# Side-chain swaps in an antibody against a Bacillaceae protein

The target is the Bacillaceae protein annotated as alkyl hydroperoxide reductase/thiol specific antioxidant/Mal allergen.

Target sequence: MELRDKQHFELSTISGDETFRLLDFKGTPLVLTFWVSWCPDCERDLKIKHELAQKIPGDELQFVMIHVTGRDTSTEAGKAFMQEKGYSFLSLSDRGTQIYDAWHCMTAPTTFIMDSNLTVLGRLNDKSSFEELMTAIGKAIQ

Starting antibody Fv, numbered sequentially along each chain: VH: QVQLVQSGAEVKKPGASVKVSCKAFGYTFTSYNIHWVRQAPGQGLEWVGWIHPKSGKTNYAQKFQGRVTMTRDTSISTAYMELSRLRSDDTAVYYCARDLNLFFYLDIWGQGTMVTVSS VL: DIQMTQSPSSVSASVGDRVTIACRASESVYSMLNWYQQRPGKAPQLLIYAAKILQSGVPSRFSGSGSGTDFTLTINSLQPEDFATYYCQQSFSLQETFGGGTKLEIK

All structures and outcomes here are a model's predictions, unverified by measurement.

## Light Y to L at position 30 and S to E at position 91

Could these swaps tighten the antibody's hold? No, the predicted hold is far looser.

In the parent, light Y30 rests against target I48 and F130, while light S91 makes a backbone hydrogen bond to target K55. The candidate cannot be placed reliably, so contacts cannot tell us whether the lost ring or the added charge matters more.

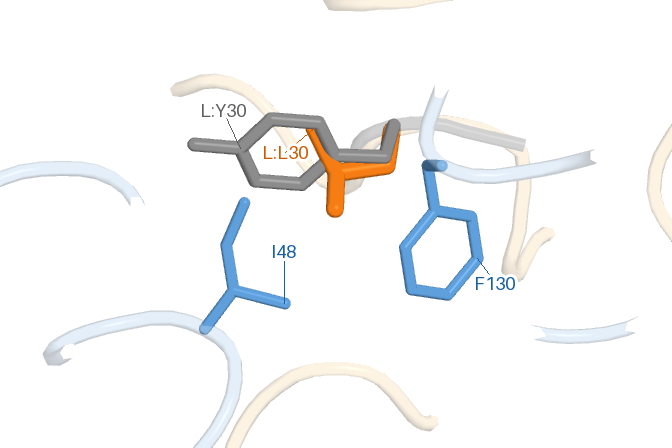
Light Y (gray) to L (orange) at position 30, with target I48 and F130 in blue. Throughout, dashed lines are the polar contacts of just the one model drawn; the text follows the consensus of the predictions, so the two can differ.

## Heavy N to S at position 101, light S to D at position 31

Would ordering this candidate give you a better binder? No, it is predicted to be much worse.

Heavy N101 only grazes target E60, and serine makes no lasting contact. Light S31 hydrogen-bonds to target E131, whereas aspartate puts two negative charges together, a likely source of repulsion. Heavy L102 also loses target M134.

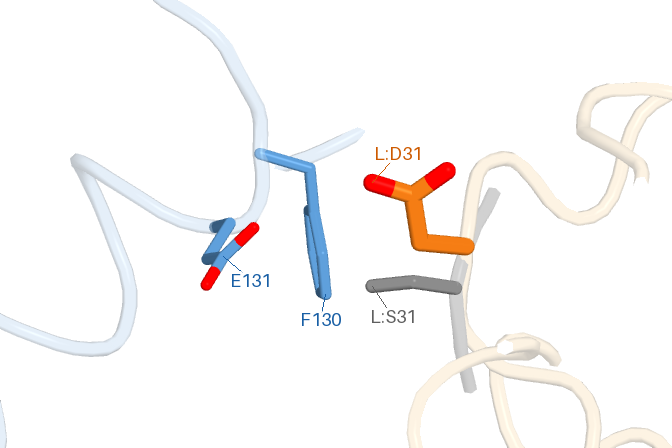
Light S to D at position 31, near target F130 and E131.

## Heavy F to Q at position 104, light Y to M at position 30

Is binding enhanced by this pair? No, modelled binding is diminished.

Methionine keeps light Y30's contacts with target I48 and F130. Heavy F104 lies against target K55 and I56, but the polar glutamine retains only K55, and light E96 loses its salt bridge to that lysine. New contacts elsewhere apparently fail to compensate.

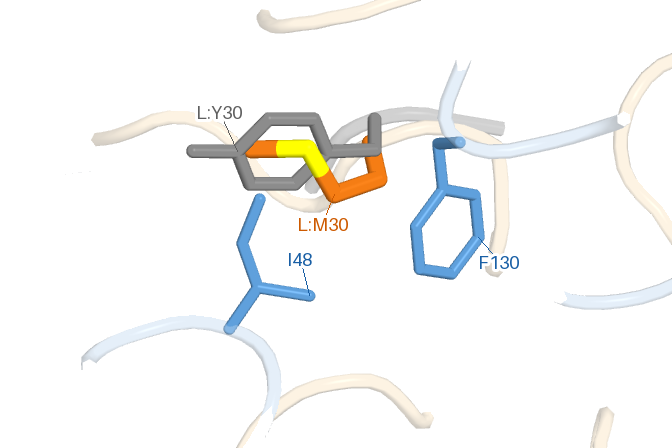
Light Y to M at position 30, beside target I48 and F130.

## Heavy K to F at position 54, light Y to F at position 30

How would these swaps change engagement with the target? They are predicted to weaken it greatly.

The parent's heavy K54 brushes target D59, and phenylalanine removes that complementary charge. Light position 30, which faced target I48 and F130, loses only a hydroxyl. No dependable complex emerges, leaving the cause open.

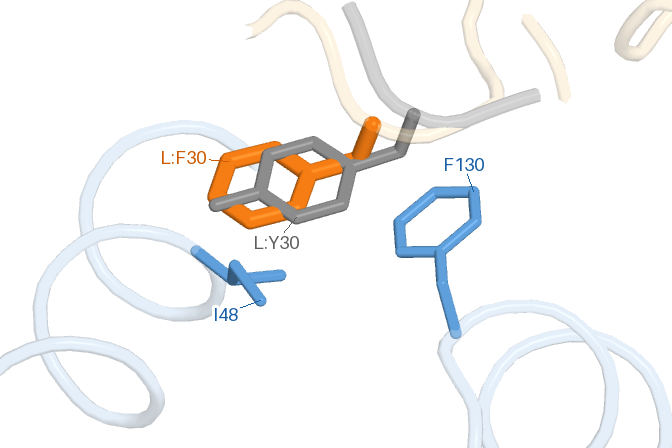
Light Y to F at position 30, with target I48 and F130.

## Heavy L to K at position 102 and F to M at position 104

True or false: this candidate would favor binding over the parent? False; computed binding is strongly disfavored.

Heavy position 102 trades nonpolar contact with target M134 and I137 for a salt bridge to target E60. Heavy position 104 lets go of target K55 and I56, and the bridge from light E96 to K55 disappears. The new charge pair seems a poor substitute for these losses.

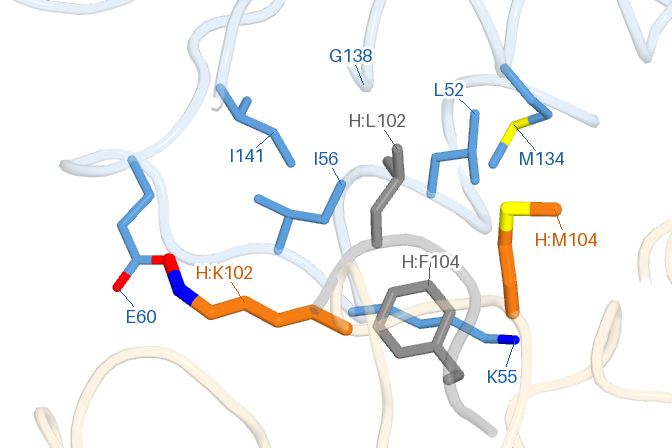
Heavy L to K at position 102 and F to M at position 104, among target K55, I56, E60 and M134.

## Light S to Y at position 91 and L to I at position 94

Could this pair give a tighter hold? No, a looser one is expected.

Both backbone hydrogen bonds survive, to target K55 and E51 respectively, but isoleucine leans only on target Q54, where leucine also reached K55. Despite gains elsewhere, heavy L102 loses target M134 and I137, and light Y30 loses target F130. The altered shapes may shift how the antibody sits.

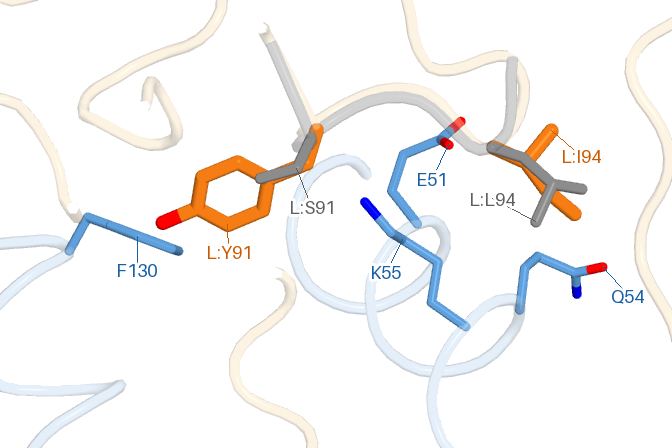
Light S to Y at position 91 and L to I at position 94, with target E51, Q54, K55 and F130.

## Heavy F to Y at position 103, light S to T at position 91

Would these swaps get you a better binder? Yes, a better one is predicted, and it becomes the parent.

Heavy F103 touches target M134, and tyrosine reaches target F130 as well. Light T91 preserves serine's backbone hydrogen bond to target K55. Wider coverage of the hydrophobic surface is a plausible reason, although neither swap is tested alone.

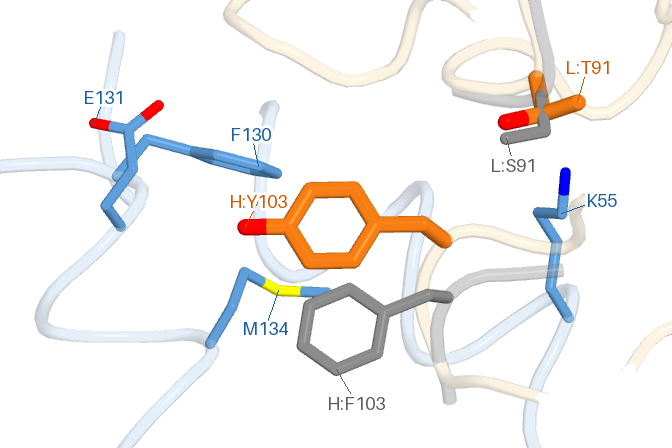
Heavy F to Y at position 103 and light S to T at position 91, with target K55, F130 and M134.

## Heavy D to V at position 99, light E to D at position 96

Does this candidate enhance binding? Yes, predicted binding is enhanced, and both swaps carry forward.

Neither residue at heavy position 99 holds a stable target contact. Light D96 keeps the salt bridge to target K55 using a shorter side chain. Heavy W50 loses target K55, and heavy K57 loses its hydrogen bond to the target Q54 backbone, so the contacts do not explain the gain.

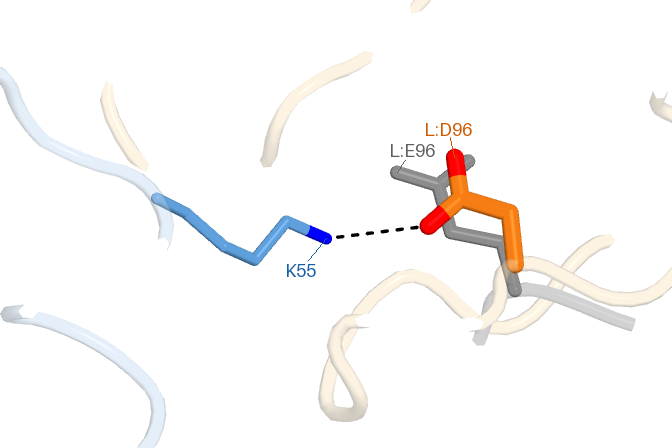
Light E to D at position 96, beside target K55.

## Heavy F to Q at position 104, light S to H at position 31

What would this pair do to engagement? It sharply weakens modelled engagement.

Glutamine again keeps target K55 but loses I56. Histidine touches target F130, E131 and M134, yet gives up serine's hydrogen bond to E131. The parent's salt bridge between light E27 and target K47 also breaks. Touching more residues need not make up for losing specific interactions.

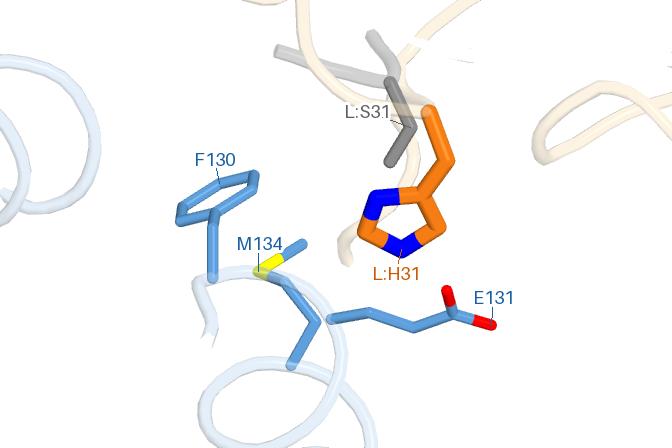
Light S to H at position 31, near target F130, E131 and M134.

## Heavy Y to L at position 103, light S to A at position 31

Is it true that these swaps favor binding? No, they are predicted to disfavor it heavily.

Leucine keeps target M134 but loses F130, while alanine contacts F130 in place of serine's hydrogen bond to target E131. Heavy L102 also slips off M134, and light Y30 off F130. These losses probably outweigh new packing at target L52 and K55.

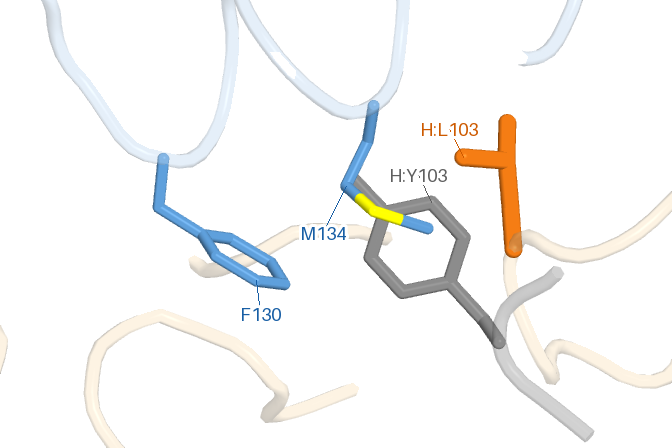
Heavy Y to L at position 103, with target F130 and M134.

## Heavy L to G at position 102, light F to L at position 92

Could this candidate hold the target more tightly? No, its computed hold is much looser.

In the parent, heavy L102 meets target M134 and I137, and light F92 covers target I48 and E51. Both swaps remove hydrophobic surface, which may explain the drop, but the candidate's placement is too uncertain to tell.

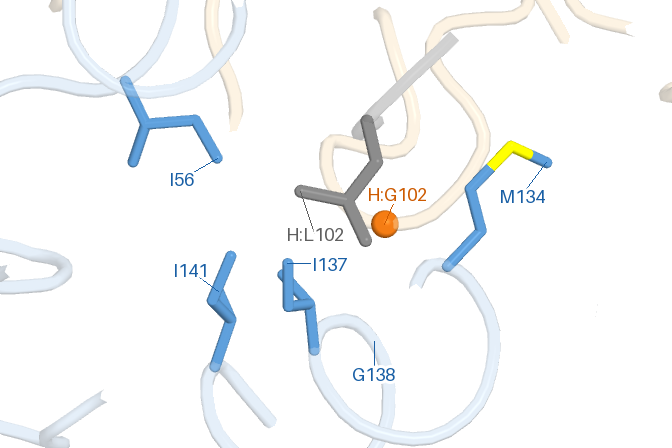
Heavy L to G at position 102, near target I56, M134 and I137.

## Light M to Y at position 32 and F to N at position 92

Would ordering this pair improve on the parent? No, expect a far worse binder.

Light M32 sits against target F130, where tyrosine may be too bulky. Asparagine removes the light F92 ring from target I48 and E51. The model finds no convincing arrangement against which to check either explanation.

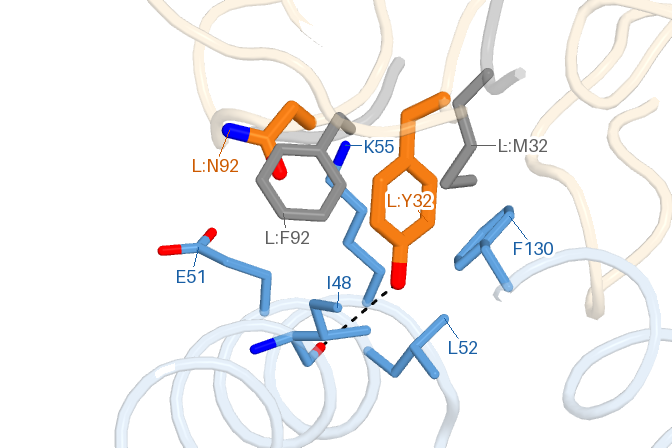
Light M to Y at position 32 and F to N at position 92, with target I48, E51 and F130.

## Heavy F to Y at position 104, light L to F at position 94

Is binding enhanced by these swaps? No, it is greatly diminished in the prediction.

Light F94 repeats leucine's backbone hydrogen bond to target E51 and its contact with target Q54. Heavy Y104 keeps target K55 but loses I56, suggesting that even an added hydroxyl may fit poorly there.

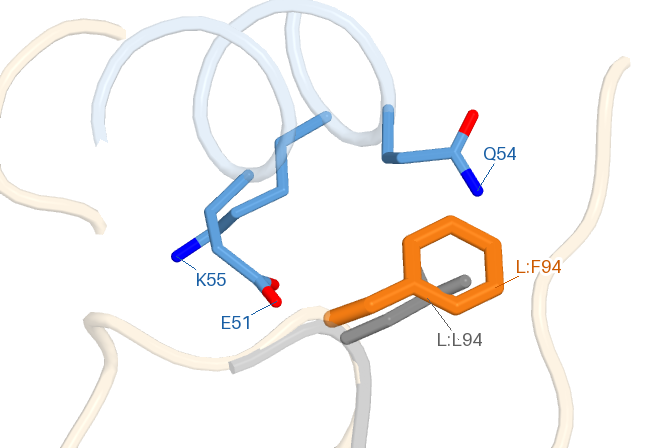
Light L to F at position 94, beside target E51, Q54 and K55.

## Heavy Y to H at position 32 and N to G at position 101

How would this pair alter engagement? It strengthens predicted engagement, and both swaps are kept.

Neither position touches the target consistently, before or after, and heavy L102 loses target M134. Glycine might let the loop bend more comfortably, but the contacts offer no explanation.

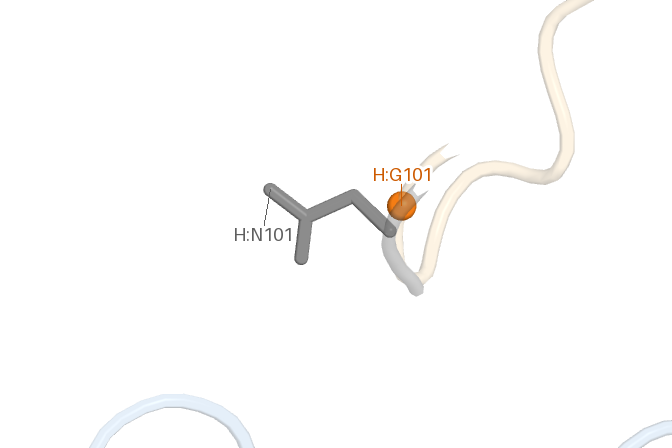
Heavy N to G at position 101, with no target residue close enough to draw.

## What the target wants from a binder

That last candidate is the best overall, predicted to bind far better than the start. It carries heavy H32, V99, G101 and Y103 with light T91 and D96.

Final sequence: VH: QVQLVQSGAEVKKPGASVKVSCKAFGYTFTSHNIHWVRQAPGQGLEWVGWIHPKSGKTNYAQKFQGRVTMTRDTSISTAYMELSRLRSDDTAVYYCARVLGLYFYLDIWGQGTMVTVSS VL: DIQMTQSPSSVSASVGDRVTIACRASESVYSMLNWYQQRPGKAPQLLIYAAKILQSGVPSRFSGSGSGTDFTLTINSLQPEDFATYYCQQTFSLQDTFGGGTKLEIK

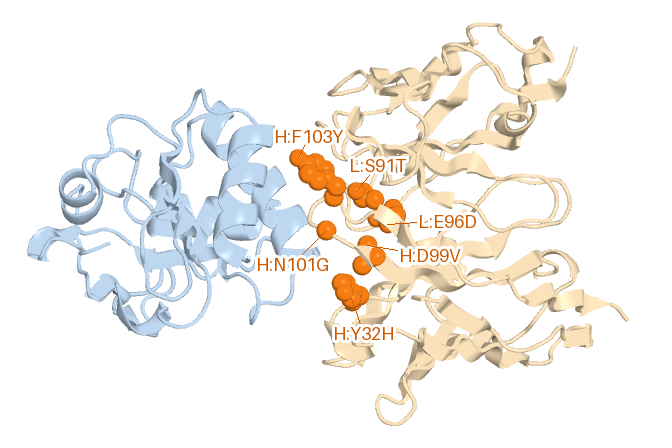
The final complex, with the target pale blue, the antibody pale orange and changed side chains as orange spheres.

The predictions favor hydrophobic and aromatic side chains against the target's helices and adjoining loop. On the heavy chain, L102 meets target I137, Y103 covers target F130 and M134, and F104 spans target K55 and I56. Light Y30, M32 and F92 together cover target I48, E51 and F130.

They also favor complementary polar partners: an acid at light position 96 for target K55, and a small hydrogen-bond donor at light position 31 for target E131. Light E27 pairs with target K47 and heavy K54 with target D59, while light T91, S93 and L94 supply backbone hydrogen bonds to target K55 or E51.

The predictions disfavor candidates that put an acid beside target E131, trim the hydrophobic contacts, or replace heavy F104 or light Y30. Gains come with conservative swaps at the interface and changes outside direct contact. Because every swap has a partner, each position's contribution remains an inference.